# Shaping a minibinder against LmbU

The target is LmbU from Saccharothrix, possibly a single domain of the protein. Its binding site combines loops near the N-terminus with neighboring helices, and the binder is a helical miniprotein of 65 residues.

Target sequence: MLATVSGLAFPRDLTFDAWQQAGLRVARIANSSAWYLGDWLVYGKEKYRDRYRQAIDLVGLDYQTLRNYAWVARKVEYPRRRKDLSFQHHAEVAPLPPADQSRWLDLAERHGWTRSRLRQAVRGGLGSATDDEQRALPRLSVPSARVEVWRKAAAEADVEFGVWVVRALDRAAGTVLDAR

Starting binder: MSMPEYFEDVFGKEEEKEKARGHLIYLFIMGDREAYLKVAKENFTEEQYEKGKALYDKLTAIVNQ

Modelled complex:
């Protein structure tokens, strides 16, 4: 198995010319193939060193974009990649040790998290003393005038809005649960 | 359209054929038309083989523009 939806593996002895031609085919067919470009770049940087720069000029993509693809592909090795999660999901866990990558990707798959939800969970888990089982609140449609009143109340309390909302819900829950 | 999507449109998404589809994607990327056609013929229906041959040539033309 040399190509999947989430990766591309090259044989060990690919010549520079063959690698360069492969890159042109990847780059010109689907400029959304971040895994294929990333894996191609990781391979070329290791095998061709000084000639590497010549080949990436031919791709025509922004240099920072290519570096990001290569970095994610290097950090999230092929066996840890999830075919049902996007490249961007994997980018969110790329800085973490491999075991942590796998745990967060499992959670994202199990709960159907978007990339943004995964990012929030990873940030909360890294900077929180609480259980790593955090859940996003459902998206609510509230008239903007009422939200403005809530924002004003948070501002008068000198509290960040999201923190104010959580505290308000905690107080309401405590009132109910303390009643016996 | 991503490269895997082009191949899924022609060769299907069945999990038991995932290795063969991946092999075809790889052989297209390497530019090995002869090996590509052999694998397509061995692993897929005649209809898929003919569409796969057309897909290879279509994508090659895009690369060469």
């Amino acid at each position: 198995m040399l190509a999947t939806v989430s990766g591309l593996a090259f044989p060990r002895d690919l010549t520079f010319d063959a690698w360069q031609q492969a890159g042109l085919r990847v780059a010109r067919i689907a400029n959304s193939s971040a895994w294929y470009l990333g894996d191609w770049l990781v391979y070329g940087k290791e095998k061709y060193r000084d000639r590497y720069r010549q080949a990436i000029d031919l791709v025509g993509l922004d240099y920072q974009t290519l570096r990001n693809y290569a970095w994610v592909a290097r950090k999230v090795e092929y066996p840890r990649r999830r075919k049902d999660l996007s490249f961007q999901h994997h980018a969110e866990v790329a800085p973490l040790p491999p075991a942590d990558q796998s745990r967060w990707l499992d959670l994202a798959e199990r709960h159907g998290w978007t990339r943004s939800r995964l990012r929030q969970a990873v940030r909360g888990g890294l900077g929180s003393a609480t259980d790593d089982e955090q859940r996003a609140l459902p998206r609510l449609s509230v008239p903007s005038a009422r939200v403005e009143v809530w924002r004003k109340a948070a501002a008068e309390a000198d509290v960040e809005f999201g923190v104010w909302v959580v505290r308000a819900l905690d107080r309401a829950a405590g009132t109910v649960l303390d009643a016996r | 359209m991503s490269m895997p999507e082009y191949f899924e449109d022609v060769f299907g998404k069945e999990e038991e054929k995932e290795k063969a589809r991946g092999h075809l994607i790889y052989l297209f990327i390497m530019g090995d038309r002869e090996a590509y056609l052999k694998v397509a013929k061995e692993n897929f229906t005649e209809e898929q083989y003919e569409k796969g041959k057309a897909l290879y040539d279509k994508l090659t033309a895009i690369v060469n523009q």

The structures and binding effects described here may be plausible, but all are computed and none is measured. Each mutant is made from the running best, initially the starting binder, and compared with it. Mutations always refer to the binder.

## Mutant 1

What does V63Y, in helix 4, do?

Predicted affinity falls sharply. The valine packs against target R25, R28 and I29 and makes a backbone hydrogen bond to R28. The mutant cannot be placed with confidence, but a tyrosine ring is probably too bulky here.

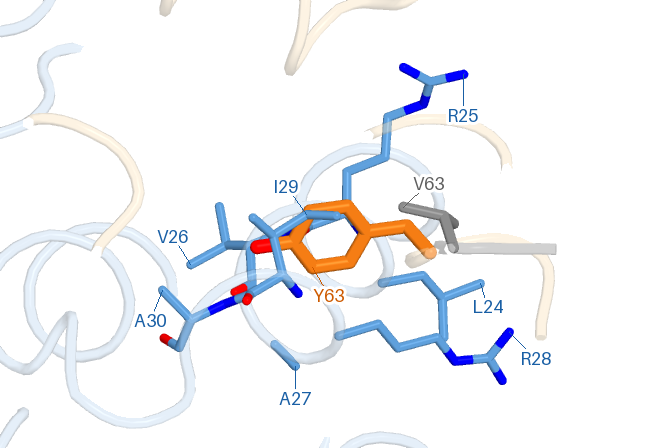
V63Y overlaid on the earlier pose near target R25, R28 and I29, with the old side chain gray, the new one orange and target residues blue. Dashes in these pictures mark polar contacts in a single prediction; the description keeps to bonds found in a majority of the models.

## Mutant 2

How does K19Q, in helix 2, compare?

Predicted affinity is essentially unchanged. The lysine rests against target M1, whereas glutamine makes no lasting contact, so that interaction appears dispensable. The running best keeps K19.

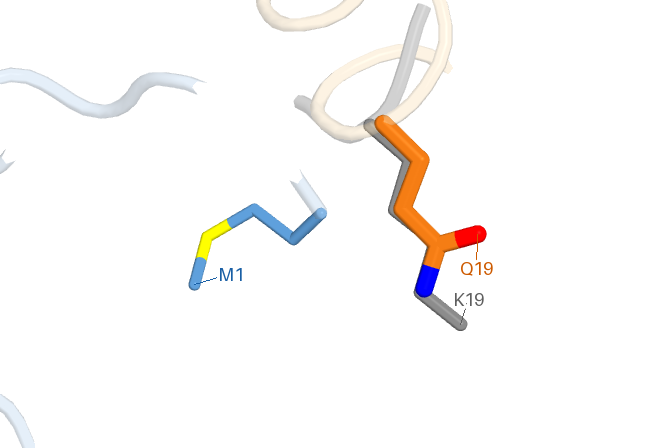
K19Q beside target M1.

## Mutant 3

What happens when S2A, E15S and F28G are combined?

Predicted affinity is far lower, and the pose is uncertain. Binder S2 and E15 only graze target A30 and K83, respectively, while F28 in helix 2 lies against target R25 and I29 and hydrogen-bonds to R25 through the backbone. Glycine removes the ring and tends to weaken helices, making F28G the likeliest cause, though it is not tested alone.

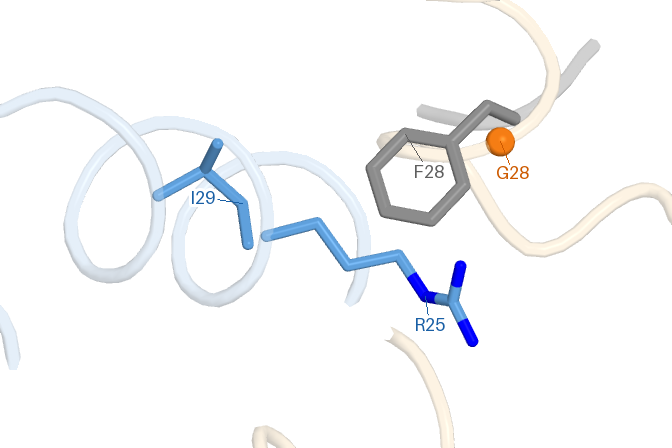
F28G overlaid on the earlier pose, with target R25 and I29.

## Mutant 4

What is the effect of Y56N, in helix 4?

Predicted affinity decreases steeply, with no reliable pose. The tyrosine only brushes target R25, too little to explain the loss. Its ring may instead support the binder's own structure.

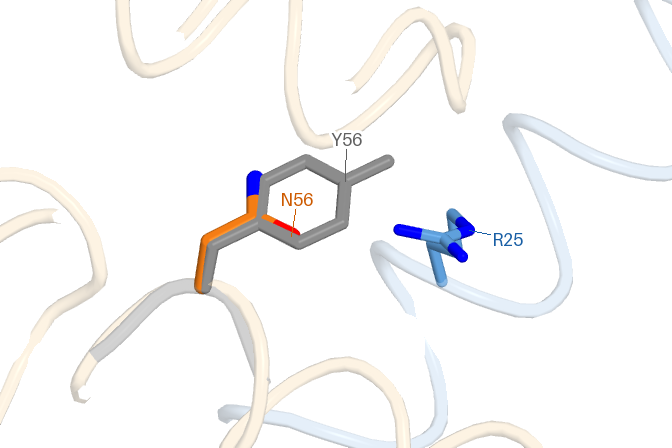
Y56N overlaid on the earlier pose, with target R25.

## Mutant 5

Does S2T, in the N-terminal loop, make a difference?

Predicted affinity holds about level. Serine skims target A30, and threonine, with its extra methyl group, settles against target S32. The new contact brings no evident benefit, so S2 stays.

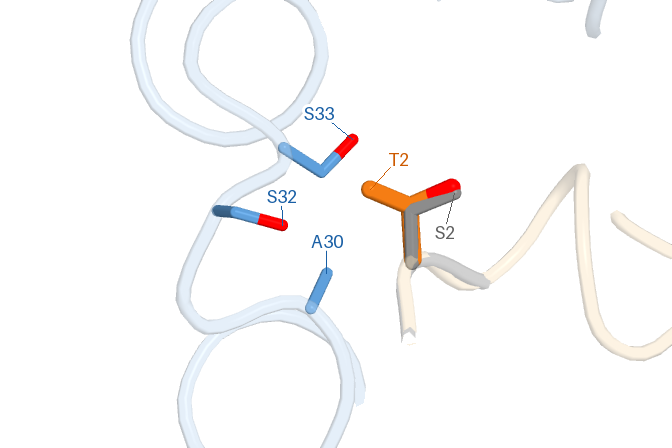
S2T with target A30, S32 and S33.

## Mutant 6

How does L59M, in helix 4, fare?

Predicted affinity barely moves. Both side chains pack against target I29, and flexible, nonpolar methionine seems able to fill the same space. Leucine is retained.

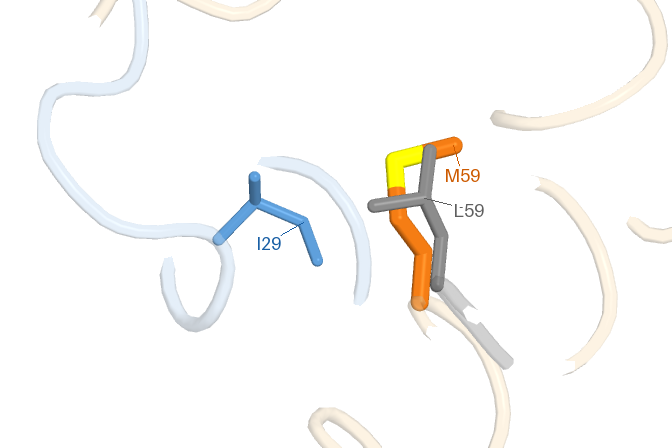
L59M beside target I29.

## Mutant 7

What follows from M3L, in helix 1?

Predicted affinity rises, and this mutant becomes the running best. Leucine meets target I29 and Y36 just as methionine does, so the contacts alone do not explain the gain. Its less flexible side chain may cost less to fix against this hydrophobic surface.

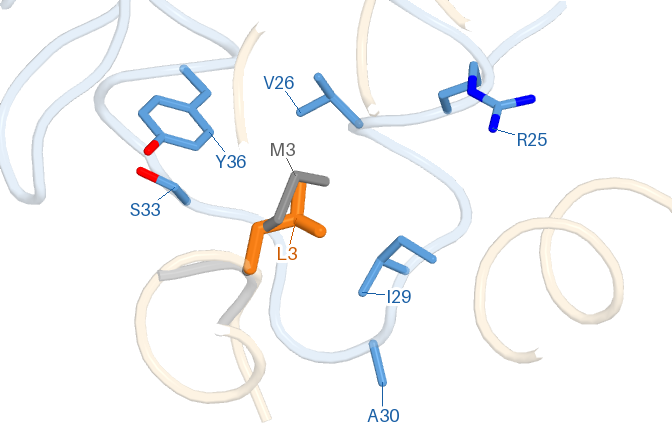
M3L with nearby target residues, including I29 and Y36.

## Mutant 8

What does Y56L, in helix 4, do?

Predicted affinity is much lower. Leucine loses the tyrosine's light touch on target R25, and binder T60 loses its hydrogen bond to that arginine. Since neither polar asparagine nor nonpolar leucine substitutes well, the tyrosine may help hold this part of the interface in position.

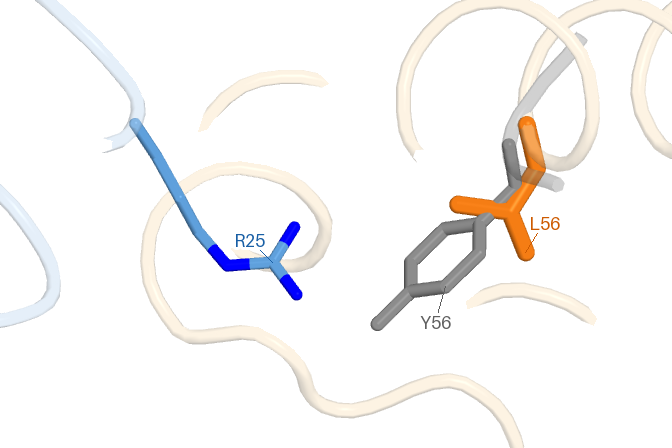
Y56L near target R25.

## Mutant 9

How does the binder respond to Y6M, in helix 1?

Predicted affinity decreases. Tyrosine lies against target I29, while methionine keeps no stable contact with the target. A broad, rigid ring probably covers the isoleucine better than a flexible chain, and Y6 stays.

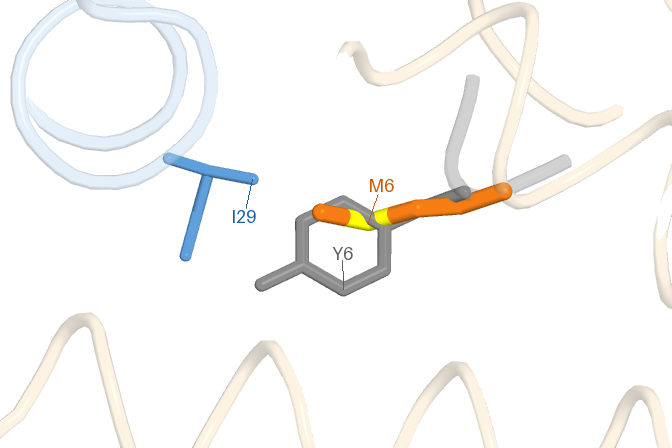
Y6M near target I29.

## Mutant 10

What comes of L59F, in helix 4?

Predicted affinity falls a long way, and the mutant's placement is doubtful. Leucine and methionine both fit against target I29, which suggests that there is room for an aliphatic chain but not for a rigid ring.

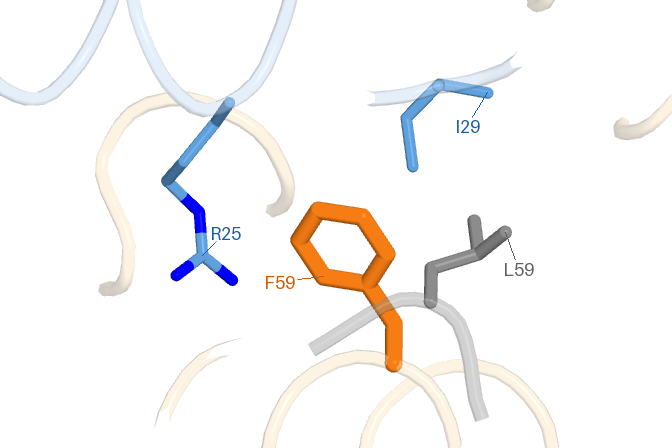
L59F overlaid on the earlier pose, with target R25 and I29.

## Mutant 11

How do M1Q, E18M and V63I perform together?

Predicted affinity decreases greatly, without a dependable pose. Binder M1 lightly touches target I29, A30 and N31, and binder E18 grazes target K83. V63 is more closely engaged, against target R25, R28 and I29. Crowding by isoleucine would agree with the V63Y result, but any of these mutations could contribute.

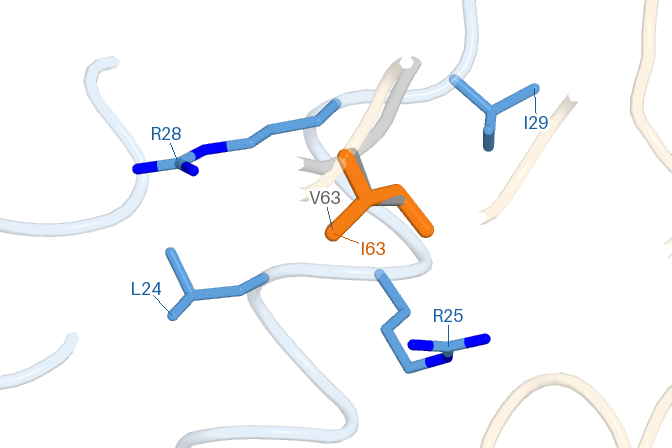
V63I overlaid on the earlier pose, with target L24, R25, R28 and I29.

## Mutant 12

Does I29V, in the binder's helix 2, matter?

Predicted affinity stays about the same. The shorter valine still sits against target L8, A22 and V26 but no longer reaches Y36. This hydrophobic patch seems to accept either branched side chain, and the running best keeps isoleucine.

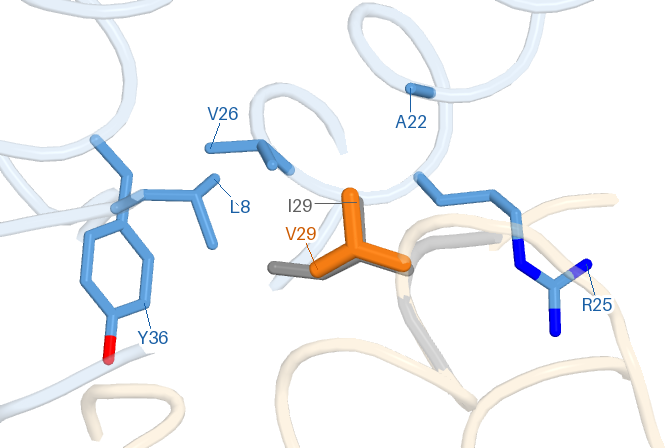
Binder I29V with target L8, A22, R25, V26 and Y36.

## Mutant 13

What is the effect of G22Y, in helix 2?

Predicted affinity increases, giving a new running best. Glycine scarcely reaches target A3, whereas tyrosine lies along target A3, T4 and V5. The ring probably fills an empty space beside this loop, and replacing glycine may also steady the helix.

Other contacts shift too. Binder V63 picks up target L24, binder L3 leaves target Y36, and binder P4 leaves target V5 and Y36.

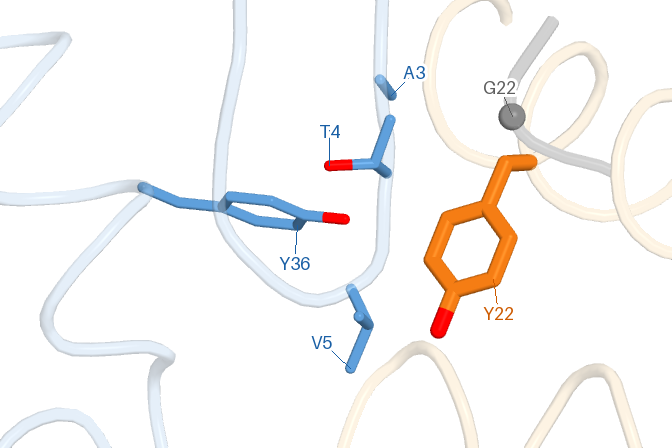
G22Y with target A3, T4, V5 and Y36.

## Mutant 14

What happens with Y22F, M30F and L59K together?

Predicted affinity is far lower, and no trustworthy pose emerges. Y22F removes a hydroxyl beside target A3, T4 and V5. M30F puts a ring where methionine meets target F10 and L14, and L59K brings a charge next to hydrophobic target I29. The last two look more disruptive chemically, but their effects cannot be separated.

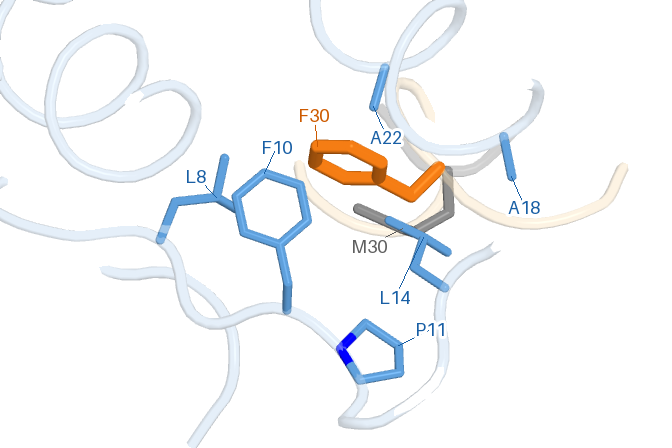
M30F overlaid on the earlier pose, with target residues including F10 and L14.

## Mutant 15

What does E34K, in helix 3, change?

Predicted affinity is practically unaltered. Neither side chain has a persistent contact with the target, which probably explains why reversing the charge matters so little. E34 remains.

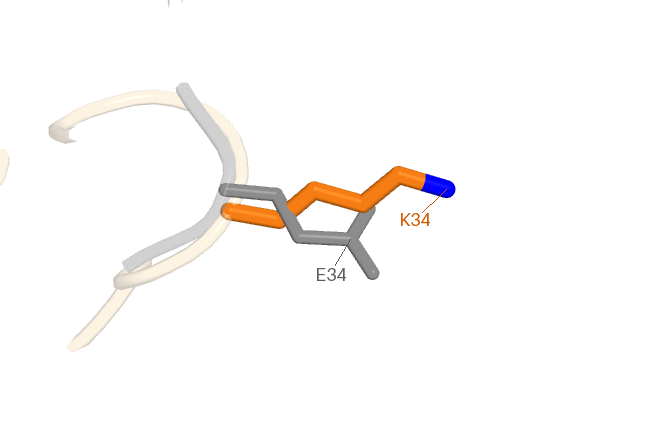
E34K, with no target residue close enough to draw.

## Mutant 16

How does the combination of S2L, Y22T and Y26I fare?

Predicted affinity falls steeply, leaving the pose in doubt. Binder S2 only brushes target A30 and N31, but in helix 2, Y22 covers target A3, T4 and V5, and Y26 rests on target L2. Trading both rings for smaller, β-branched side chains plausibly leaves that loop uncovered, although no mutation is isolated.

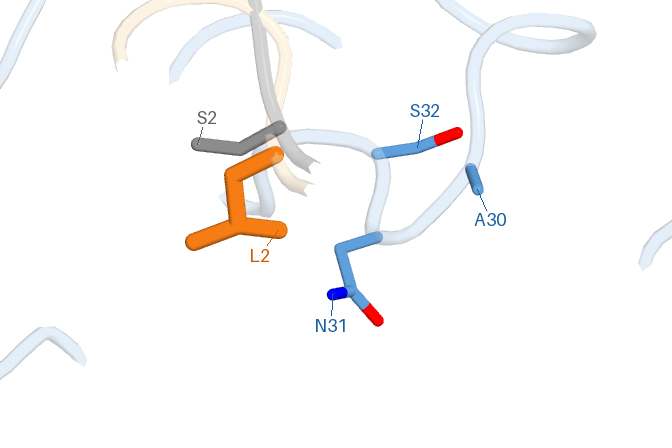
S2L overlaid on the earlier pose, with target A30, N31 and S32.

## Mutant 17

What results from combining L3R, Y26F and L59I?

Predicted affinity is again much lower, and the modelled arrangement is unreliable. Binder L3 and L59 both pack against target I29, where arginine adds a charge and isoleucine alters the branching. Y26F removes a hydroxyl from the ring that meets target L2. Which change matters most is unresolved.

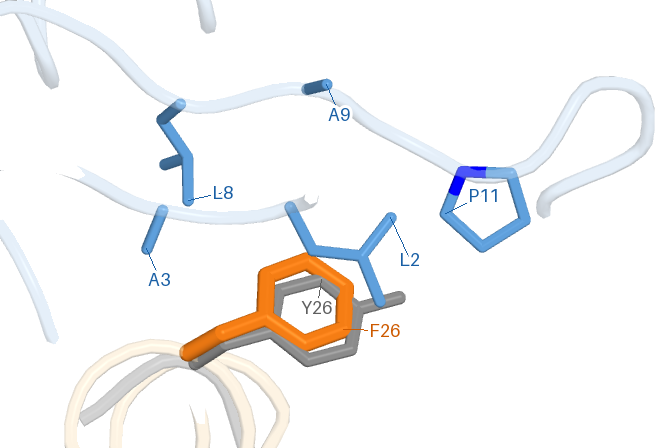
Y26F overlaid on the earlier pose, with target residues including L2 and P11.

## Mutant 18

What do P4K, E15I and T45S do together?

Predicted affinity is higher, and all three mutations are carried forward. Binder P4 in helix 1 and T45 in a loop have no consistent target contact, nor do their replacements. In helix 2, isoleucine gives up E15's faint contact with target K83. Elsewhere, binder V63 regains packing against target I29. The effect is probably indirect, perhaps through the binder's helices, and no single mutation can be credited.

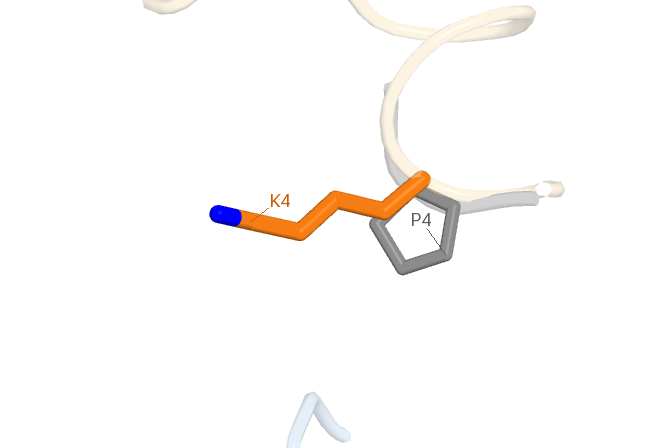
P4K, with no target residue close enough to draw.

## The resulting design

The best design overall is mutant 18, which carries M3L, P4K, E15I, G22Y and T45S. Its predicted affinity is far higher than the starting binder's, and its interface is modelled with confidence.

Final binder: MSLKEYFEDVFGKEIEKEKARYHLIYLFIMGDREAYLKVAKENFSEEQYEKGKALYDKLTAIVNQ

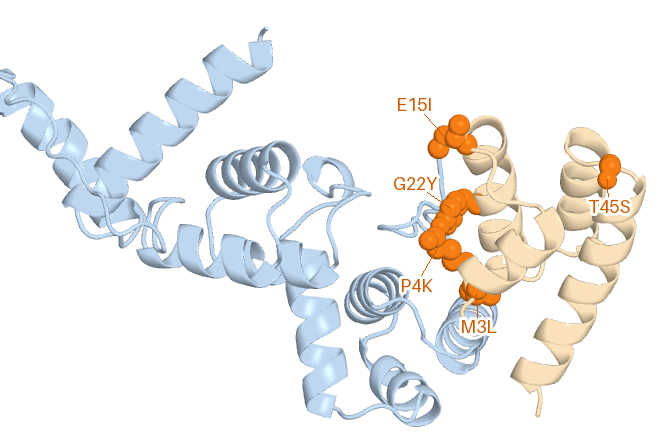
The final complex, with the target pale blue, the binder pale orange and the side chains that differ from the start as orange spheres.

## What this target wants from a binder

The predictions favor hydrophobic cover around target I29, supplied by binder L3, Y6, L59, I62 and V63. They prefer leucine to methionine at position 3 and tyrosine to methionine at 6, and accept leucine or methionine at 59.

In helix 2, they favor tyrosine at 22, along target A3, T4 and V5, with Y26 beside it on target L2. Binder position 29 takes isoleucine or valine against target L8, A22 and V26. Nonpolar binder I25 and M30 meet target Y36 and F10, respectively, though neither is varied alone.

The modelled polar anchors are hydrogen bonds from binder F28 and T60 to target R25, and from binder V63 to target R28. Binder Y56 appears worth keeping despite its slight direct contact, while positions 2, 19 and 34 tolerate the single mutations tried.

The predictions argue against aromatic rings at 59 or 63 and against smaller replacements for Y56. More tentatively, because the evidence comes from combined mutations, they disfavor charges beside target I29 and the loss of the rings at 22, 26 and 28.